# Single and paired replacements in a minibinder against a Gemmata plasmid stabilization system protein

The target is a plasmid stabilization system protein from Gemmata.

Target sequence: MKPVILHPEAETEIEDAADFYESRRTGYGERFRAEIEAALTQIGNVPTMFALHKGGPARRRLLNRFPFAVYFIERDAAAHVIAVVNQRRKPGYWLDRLNDV

Starting binder sequence: SEEEFIENLEAELDEAVENGEVDAVAAKYNEALMEMGEETSEELQLAAIDASFDAQDRADELKAQ

Computed backbone of the complex, before any changes:
């Protein structure tokens, strides 16, 4: 099991999404965070189970109930989460974050 | 076609409540939402999330009986 490290901008994306859903439905923020935690656990356990997205350097984990994807890369010491992306955003806006990991 | 998306999701969720497959149906439709991308409205996303959790609540209630 590898440690999972979140890019600071990915942490912000999680917080913003949780706040958004909580503002729409009481309890949805907590449910969103729970799905994120489950995804991070799976990423730490078997990071190569998730396919590379469009042949790029990052892998993608889709959430079950919320239309978000967790993008991450596998490194020797850790898996690095680089983005938590709403489906309405264009993919790839986070690519320059790879320079930070 | 957003109306068709929700109608199909709700129909499959109704079956899933009875056969215990709510997670699988929700994940299938969430993957479809991700592939649609910018073409989907915020309202569609919320309606799909609402339908999935409503189905889960119904399934949980059946297990409690």
């Amino acid at each position: 099991m590898k440690p999972v490290i979140l890019h600071p901008e990915a942490e912000t994306e999680i917080e913003d999404a949780a706040d958004f859903y909580e503002s729409r439905r009481t309890g949805y923020g907590e449910r969103f965070r729970a799905e994120i935690e489950a995804a991070l656990t799976q990423i730490g356990n078997v990071p190569t189970m998730f396919a590379l997205h469009k042949g790029g350097p990052a892998r993608r984990r889709l959430l079950n109930r919320f239309p978000f994807a967790v993008y991450f890369i596998e490194r020797d010491a850790a898996a690095h989460v680089i983005a938590v992306v709403n489906q309405r955003r264009k993919p790839g806006y986070w690519l320059d974050r790879l320079n930070d990991v | 076609s957003e109306e068709e998306f929700i109608e199909n999701l709700e129909a499959e969720l109704d079956e899933a409540v009875e056969n215990g497959e709510v997670d699988a149906v929700a994940a299938k439709y969430n993957e479809a939402l991700m592939e649609m991308g910018e073409e989907t409205s915020e309202e569609l996303q919320l309606a799909a999330i609402d339908a999935s959790f409503d189905a889960q609540d119904r399934a949980d209630e059946l297990k409690a009986q």

All structures and changes in binding described here come from computation, not from measurement.

## 1. E35I and E38D

Binder E35, in helix 2, has no stable target contact, and loop residue E38 only grazes target Q87, R88 and K90. With E35I and E38D, predicted binding is essentially unchanged, and the starting design remains the parent sequence. I35 finds no steady partner, while D38 merely brushes target R88. Both positions appear peripheral in this pose.

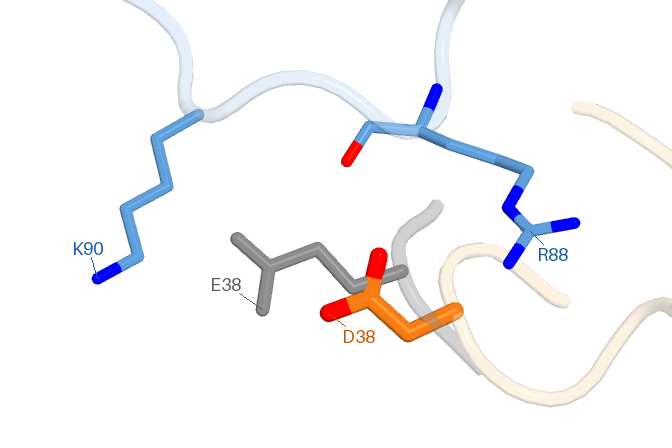
Close-up of E38D with target R88 and K90, showing the old side chain in gray, the new one in orange and target residues in blue. These views use one predicted model apiece and draw its polar contacts as dashes; the text goes by what most predictions agree on, which may be fewer bonds.

## 2. I49P

I49P replaces a helix 3 residue that rests against target Y21, Y28, F66 and P67. Predicted binding is greatly reduced, and the replacement is dropped. The variant cannot be placed on the target with confidence. Proline lacks the amide hydrogen needed within a helix, so it probably distorts helix 3 while also removing a hydrophobic anchor.

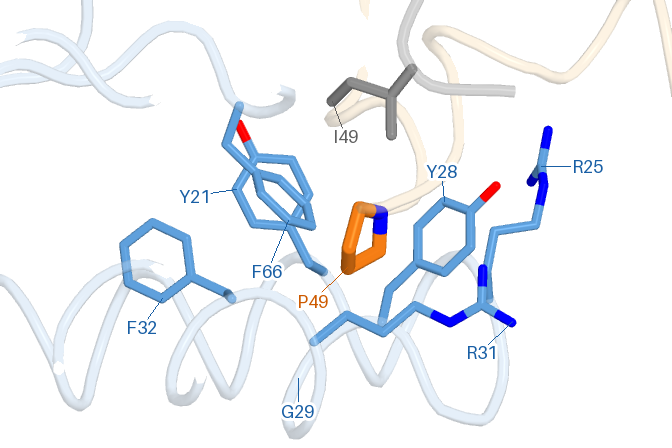
I49P overlaid on the parent pose, with target Y21, Y28 and F66 among the residues drawn.

## 3. A27S

In helix 2, A27S adds a hydroxyl to a residue at the fringe of target N64. Predicted binding stays about the same, and the parent sequence is retained. Serine makes the same marginal contact, suggesting that either small side chain fits.

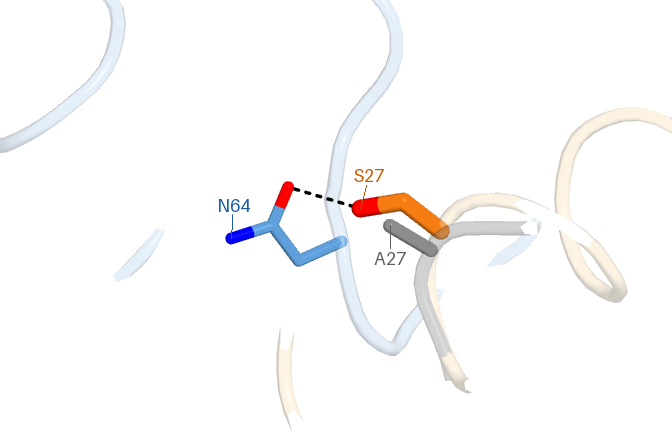
Close-up of A27S with target N64.

## 4. M34L

Binder M34, in helix 2, lies against target L62, P67, F68, A69 and Q87. Predicted binding is improved by M34L, which enters the parent sequence. L34 contacts target P67, F68, N86 and Q87, and binder E31 gains a salt bridge to target R60. Leucine is less flexible than methionine and may fill this largely nonpolar site at a lower entropic cost.

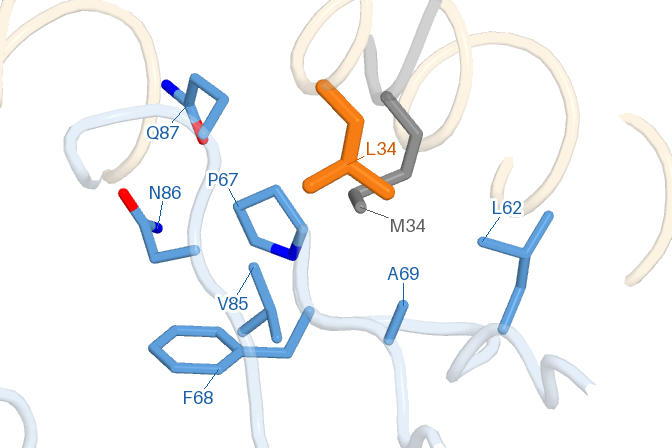
Close-up of M34L with target L62, P67, F68, A69, V85, N86 and Q87.

## 5. E31K and Q45T

Binder E31 pairs with target R60 and touches L62, while Q45, in helix 3, meets target P67 and hydrogen-bonds to N86. Together, E31K and Q45T reduce predicted binding and are discarded. K31 loses the salt bridge and scarcely reaches L62, and T45 keeps only the P67 contact. Charge reversal near an arginine and shortening of a polar side chain could each contribute.

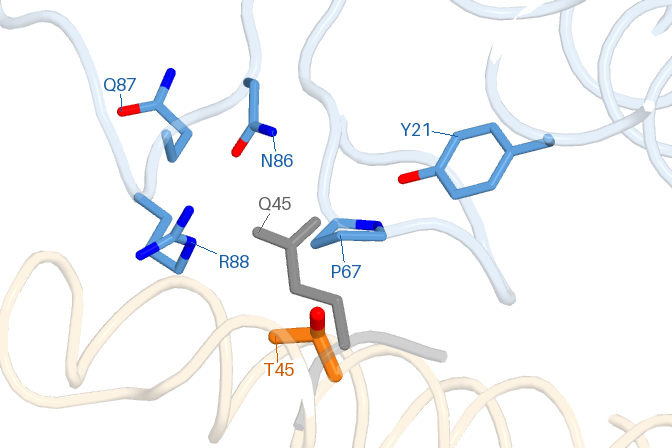
Close-up of Q45T with target Y21, P67, N86, Q87 and R88.

## 6. E38L and E42F

This round combines E38L, at the loop position skimming target Q87 and R88, with E42F, at a helix 3 position that touches target F20 and pairs with R24. Predicted binding is reduced, so neither is kept. L38 lies against R88 and F42 against F20, but the R24 salt bridge disappears. The added nonpolar surface may not compensate for that loss.

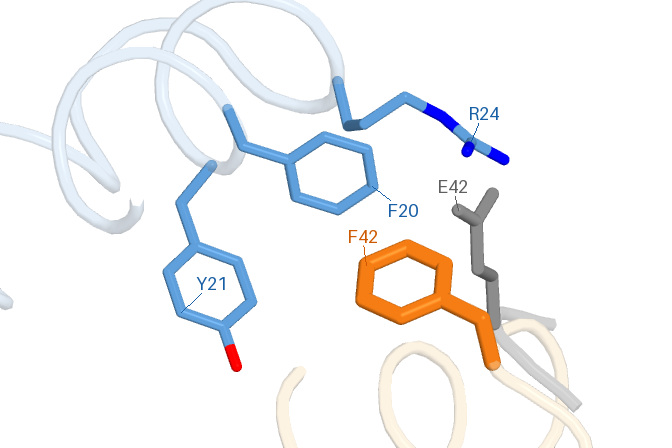
Close-up of E42F with target F20, Y21 and R24.

## 7. A27Y and N30D

Binder A27 grazes target N64. N30, a turn along helix 2, hydrogen-bonds to the target backbone at N64 and R65 and contacts F66 and P67. The A27Y and N30D variant shows reduced predicted binding and is set aside. Y27 reaches target L62, but D30 sits only loosely against the loop, and binder L34 loses contacts. Aspartate cannot donate hydrogen bonds to backbone carbonyls as asparagine can, a plausible cause, although the bulky tyrosine may also interfere.

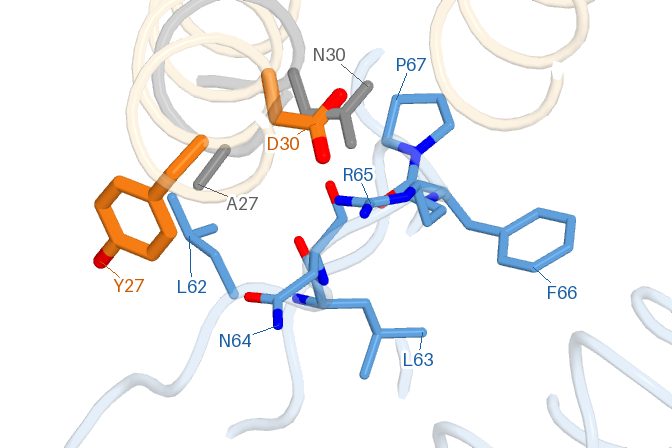
Close-up of N30D and A27Y with target L62 through P67.

## 8. D23Q and F53Y

D23Q alters a helix 2 residue paired with target R65, and F53Y a helix 3 residue set among target Y28, R31, R65 and F66. Predicted binding is reduced, leaving the parent sequence in place. Y53 keeps the same neighbors, whereas Q23 exchanges the salt bridge for contact with target N64. The lost charge is the more visible explanation, but a cost from the tyrosine hydroxyl cannot be excluded.

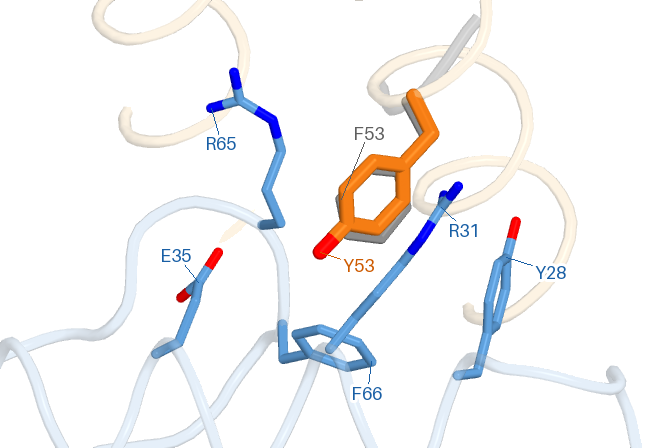
Close-up of F53Y with target Y28, R31, E35, R65 and F66.

## 9. E42F and S52W

E42F, again at the partner of target F20 and R24, is joined by S52W, at a helix 3 position barely within reach of target R65. The pair reduces predicted binding and is not adopted. W52 lies against target R65 and F66, but F42 lacks the salt bridge, and binder N30 shifts its hydrogen bonding from target N64 and R65 to L63. Both E42F variants fare worse, which is consistent with a useful acid here, though neither isolates it.

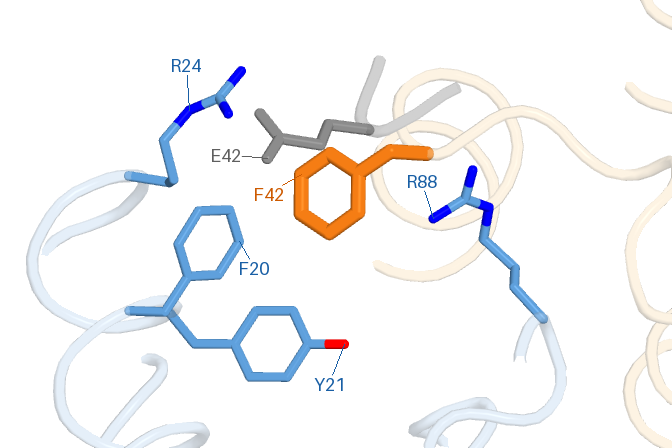
Close-up of E42F with target F20, Y21, R24 and R88.

## 10. A27S and T40V

Binder A27 borders target N64, and loop residue T40 forms a hydrogen bond through its backbone to target R88. With A27S and T40V, predicted binding is improved, and both are carried forward. S27 remains marginal, V40 settles against target Q87, and binder Q45 gains a hydrogen bond to target Y21. Since A27S alone was neutral in an earlier parent sequence, the less polar valine is the likelier contributor, although it is not tested separately.

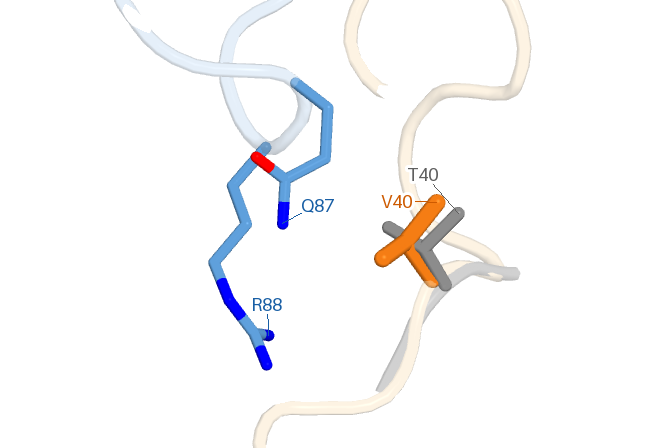
Close-up of T40V with target Q87 and R88.

## 11. S27P and F53I

The replacements are S27P, at the edge of target L62 to N64, and F53I, at the position contacting target Y28, R31, R65 and F66. Predicted binding is reduced, and both are discarded. P27 remains peripheral, while I53 retains Y28 and R31 but no longer reaches R65 or F66. Isoleucine may cover this surface less well than an aromatic ring, and proline may strain helix 2.

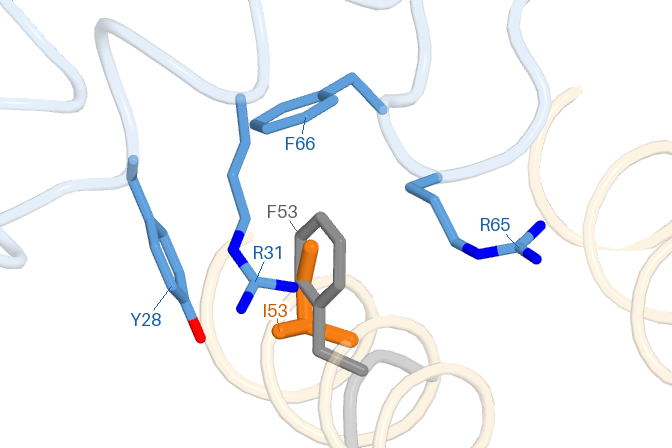
Close-up of F53I with target Y28, R31, R65 and F66.

## 12. E42K and D50P

Binder E42 touches target F20 and pairs with R24, while D50, also in helix 3, pairs with target R25 and hydrogen-bonds to Y28. E42K with D50P sharply reduces predicted binding, and the parent sequence stands. No reliable pose emerges. Both acids facing these arginines are removed, and either the new positive charge or the mid-helix proline could be disruptive.

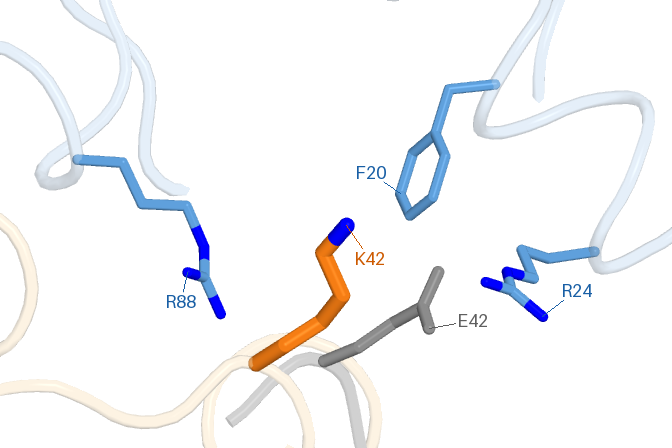
Close-up of E42K with target F20, R24 and R88.

## 13. A26L and Q56L

Binder A26, in helix 2, skims target N64 and R65, and Q56, in helix 3, touches and hydrogen-bonds to R65. Predicted binding is improved with A26L and Q56L, and this variant becomes the parent sequence. Both leucines lie against R65, and L56 also reaches target Y28. Burial of the arginine's aliphatic stem may outweigh the lost hydrogen bond, though the replacements cannot be credited individually. Salt bridges also rearrange: binder E35 takes over target R60 from E31, and binder D50 gains target R24.

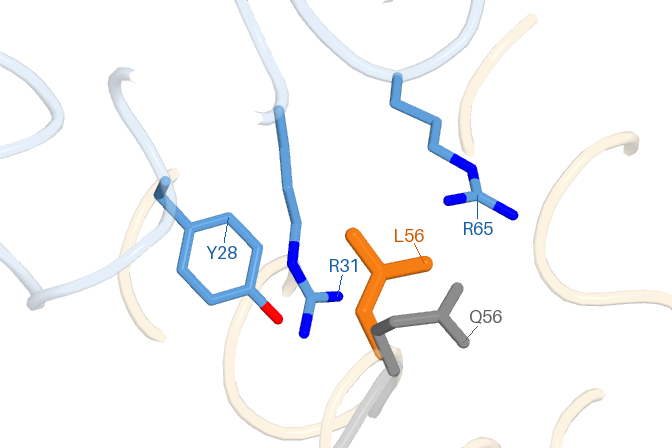
Q56L with target Y28, R31 and R65, with the previous binder overlaid on the new pose.

## 14. N30G and G37S

N30G removes the side chain that bonds to the target backbone at N64 and R65, and G37S changes a loop residue grazing target Q87. Predicted binding is reduced, so neither is retained. G30 only brushes target P67, S37 has no steady contact, and the backbone hydrogen bond between binder E38 and target Q87 disappears. Loss of the asparagine anchor probably matters, and the loop may also favor glycine's conformational freedom.

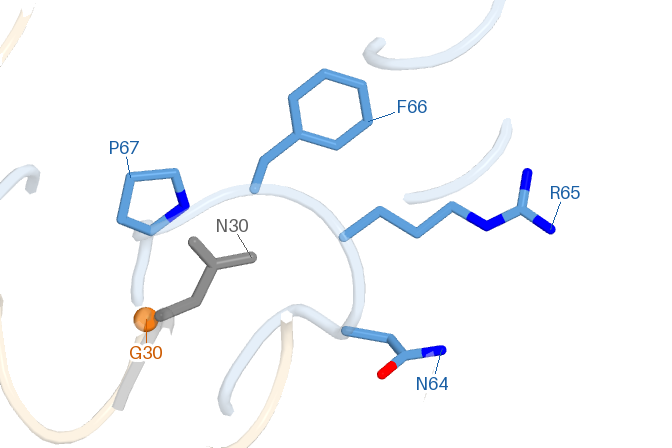
Close-up of N30G with target N64, R65, F66 and P67.

## 15. N30D and F53Q

Binder N30 still holds the target loop from N64 to P67. F53 now contacts target Y21, R25, Y28 and F66, with its backbone hydrogen-bonded to R25 and Y28. N30D with F53Q greatly reduces predicted binding and is dropped. The pose shifts: D30 leaves the loop and only grazes target R88, while Q53 touches target Y28 and hydrogen-bonds to R31 and R65. These polar contacts apparently cannot offset weakened anchors on both helices.

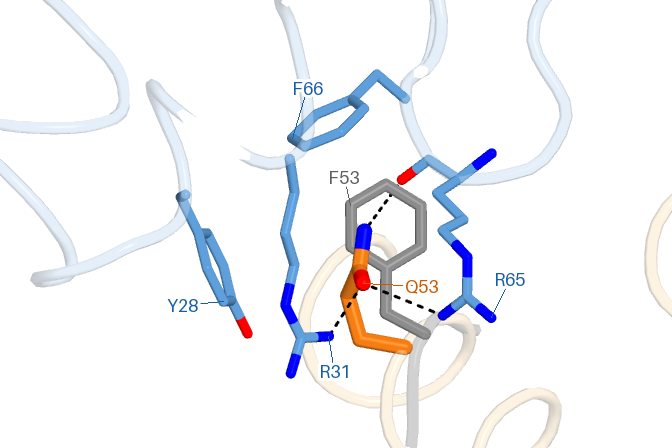
F53Q with target Y28, R31, R65 and F66, with the parent binder overlaid on the new pose.

## 16. E38Y

E38Y changes the loop residue that now shares a backbone hydrogen bond with target Q87 and touches K90. Predicted binding is reduced, and glutamate is kept. Y38 preserves that bond and spreads over target R88, R89 and K90, so the contacts alone do not explain the result. This basic stretch may prefer a negative charge, in keeping with the tolerance of aspartate in round 1.

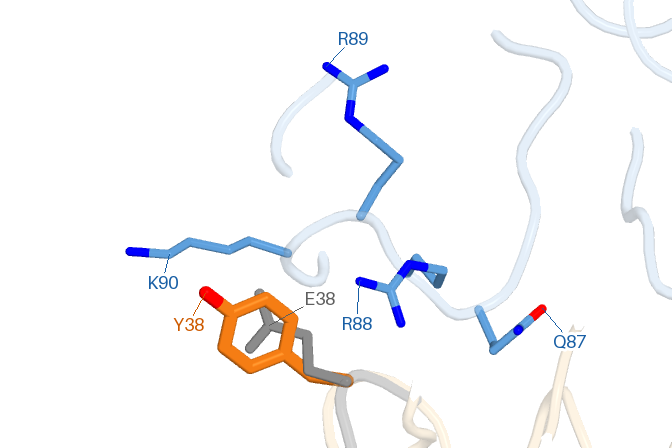
Close-up of E38Y with target Q87, R88, R89 and K90.

## 17. G37E and L46F

Binder G37 lies just within reach of target Q87, and L46, in helix 3, rests on target R24. Predicted binding is strongly reduced by G37E with L46F, and neither is carried forward. E37 finds no stable partner, and binder E38 again loses its backbone bond to Q87. F46 reaches target F20 as binder I49 loses it. A reshaped loop or crowding by the larger ring could be responsible.

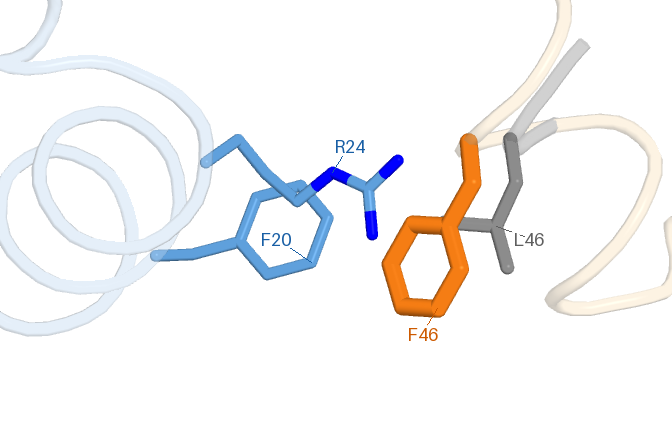
Close-up of L46F with target F20 and R24.

## 18. L34V

L34V shortens the helix 2 side chain that meets target P67, F68 and N86. Predicted binding is reduced, and leucine stays. V34 touches target L62, P67 and Q87 but misses F68 and N86, and binder E38 loses its backbone bond to Q87. Valine is probably too short for the site and is also less favorable in a helix.

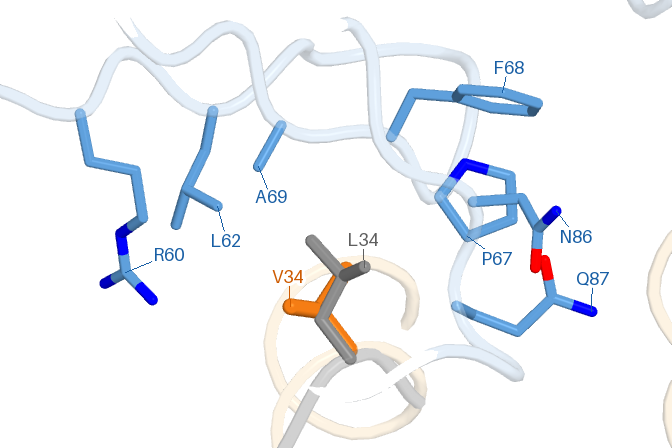
Close-up of L34V with target R60, L62, P67, F68, A69, N86 and Q87.

## 19. L56K

Binder L56 sits against target Y28 and R65. With L56K, predicted binding is greatly reduced, and the parent sequence is retained. K56 places a positive charge beside R65, which loses its salt bridge to binder D23, its contact with L26 and its backbone hydrogen bond from N30. Repulsion likely unsettles this whole cluster.

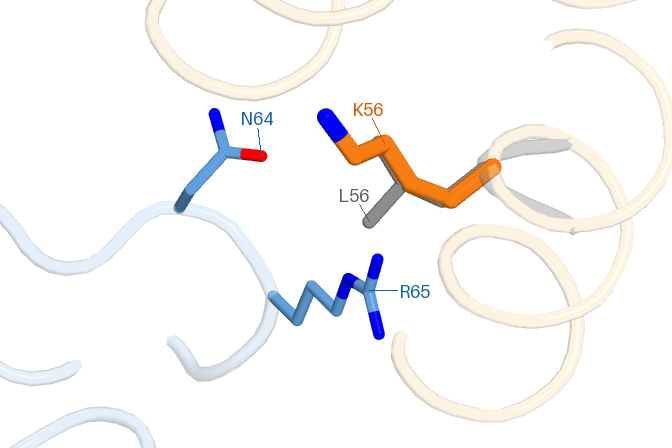
L56K with target N64 and R65, with the parent binder overlaid on the new pose.

## Final design and target preferences

The best design arises in round 13 and carries A26L, A27S, M34L, T40V and Q56L. Its predicted binding is greatly improved over the start, and its interface is modelled with confidence.

Final binder sequence: SEEEFIENLEAELDEAVENGEVDAVLSKYNEALLEMGEEVSEELQLAAIDASFDALDRADELKAQ

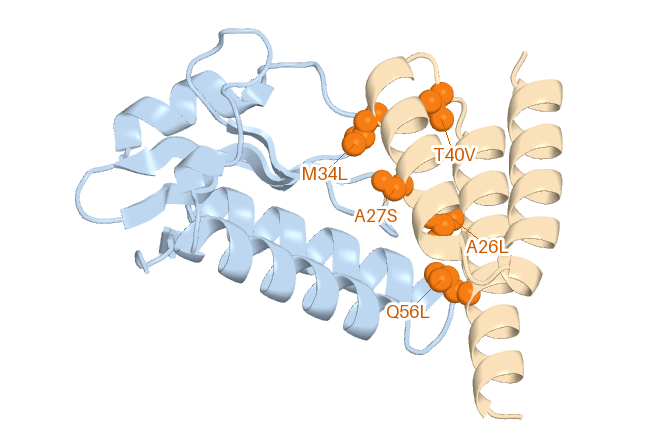
The final complex, with the target in pale blue, the binder in pale orange and side chains differing from the start as orange spheres.

The predictions favor a nonpolar center. Leucine at binder position 34 suits target P67 and F68 better than methionine or valine, while binder I49 and F53 cover the target's aromatic surface of F20, Y21, Y28 and F66. Binder L26 and L56 flank target R65, and V40 rests on target Q87. Asparagine at binder position 30 supplies hydrogen bonds to the target's loop backbone.

Around this center, the models favor acids facing the target's basic residues: binder D23 with target R65, E35 with K54 and R60, E38 near K90, D50 with R24, D54 and D57 with R25, and D60 with R31. Several of these pairings are not tested individually.

The predictions argue against helical prolines, lysines near target arginines and large nonpolar groups in place of interface acids. Variants altering binder N30, G37 or F53 also fare worse, although always alongside another replacement. Additional contacts alone do not ensure improved predicted binding, particularly when they come at the expense of a complementary charge or a backbone hydrogen bond.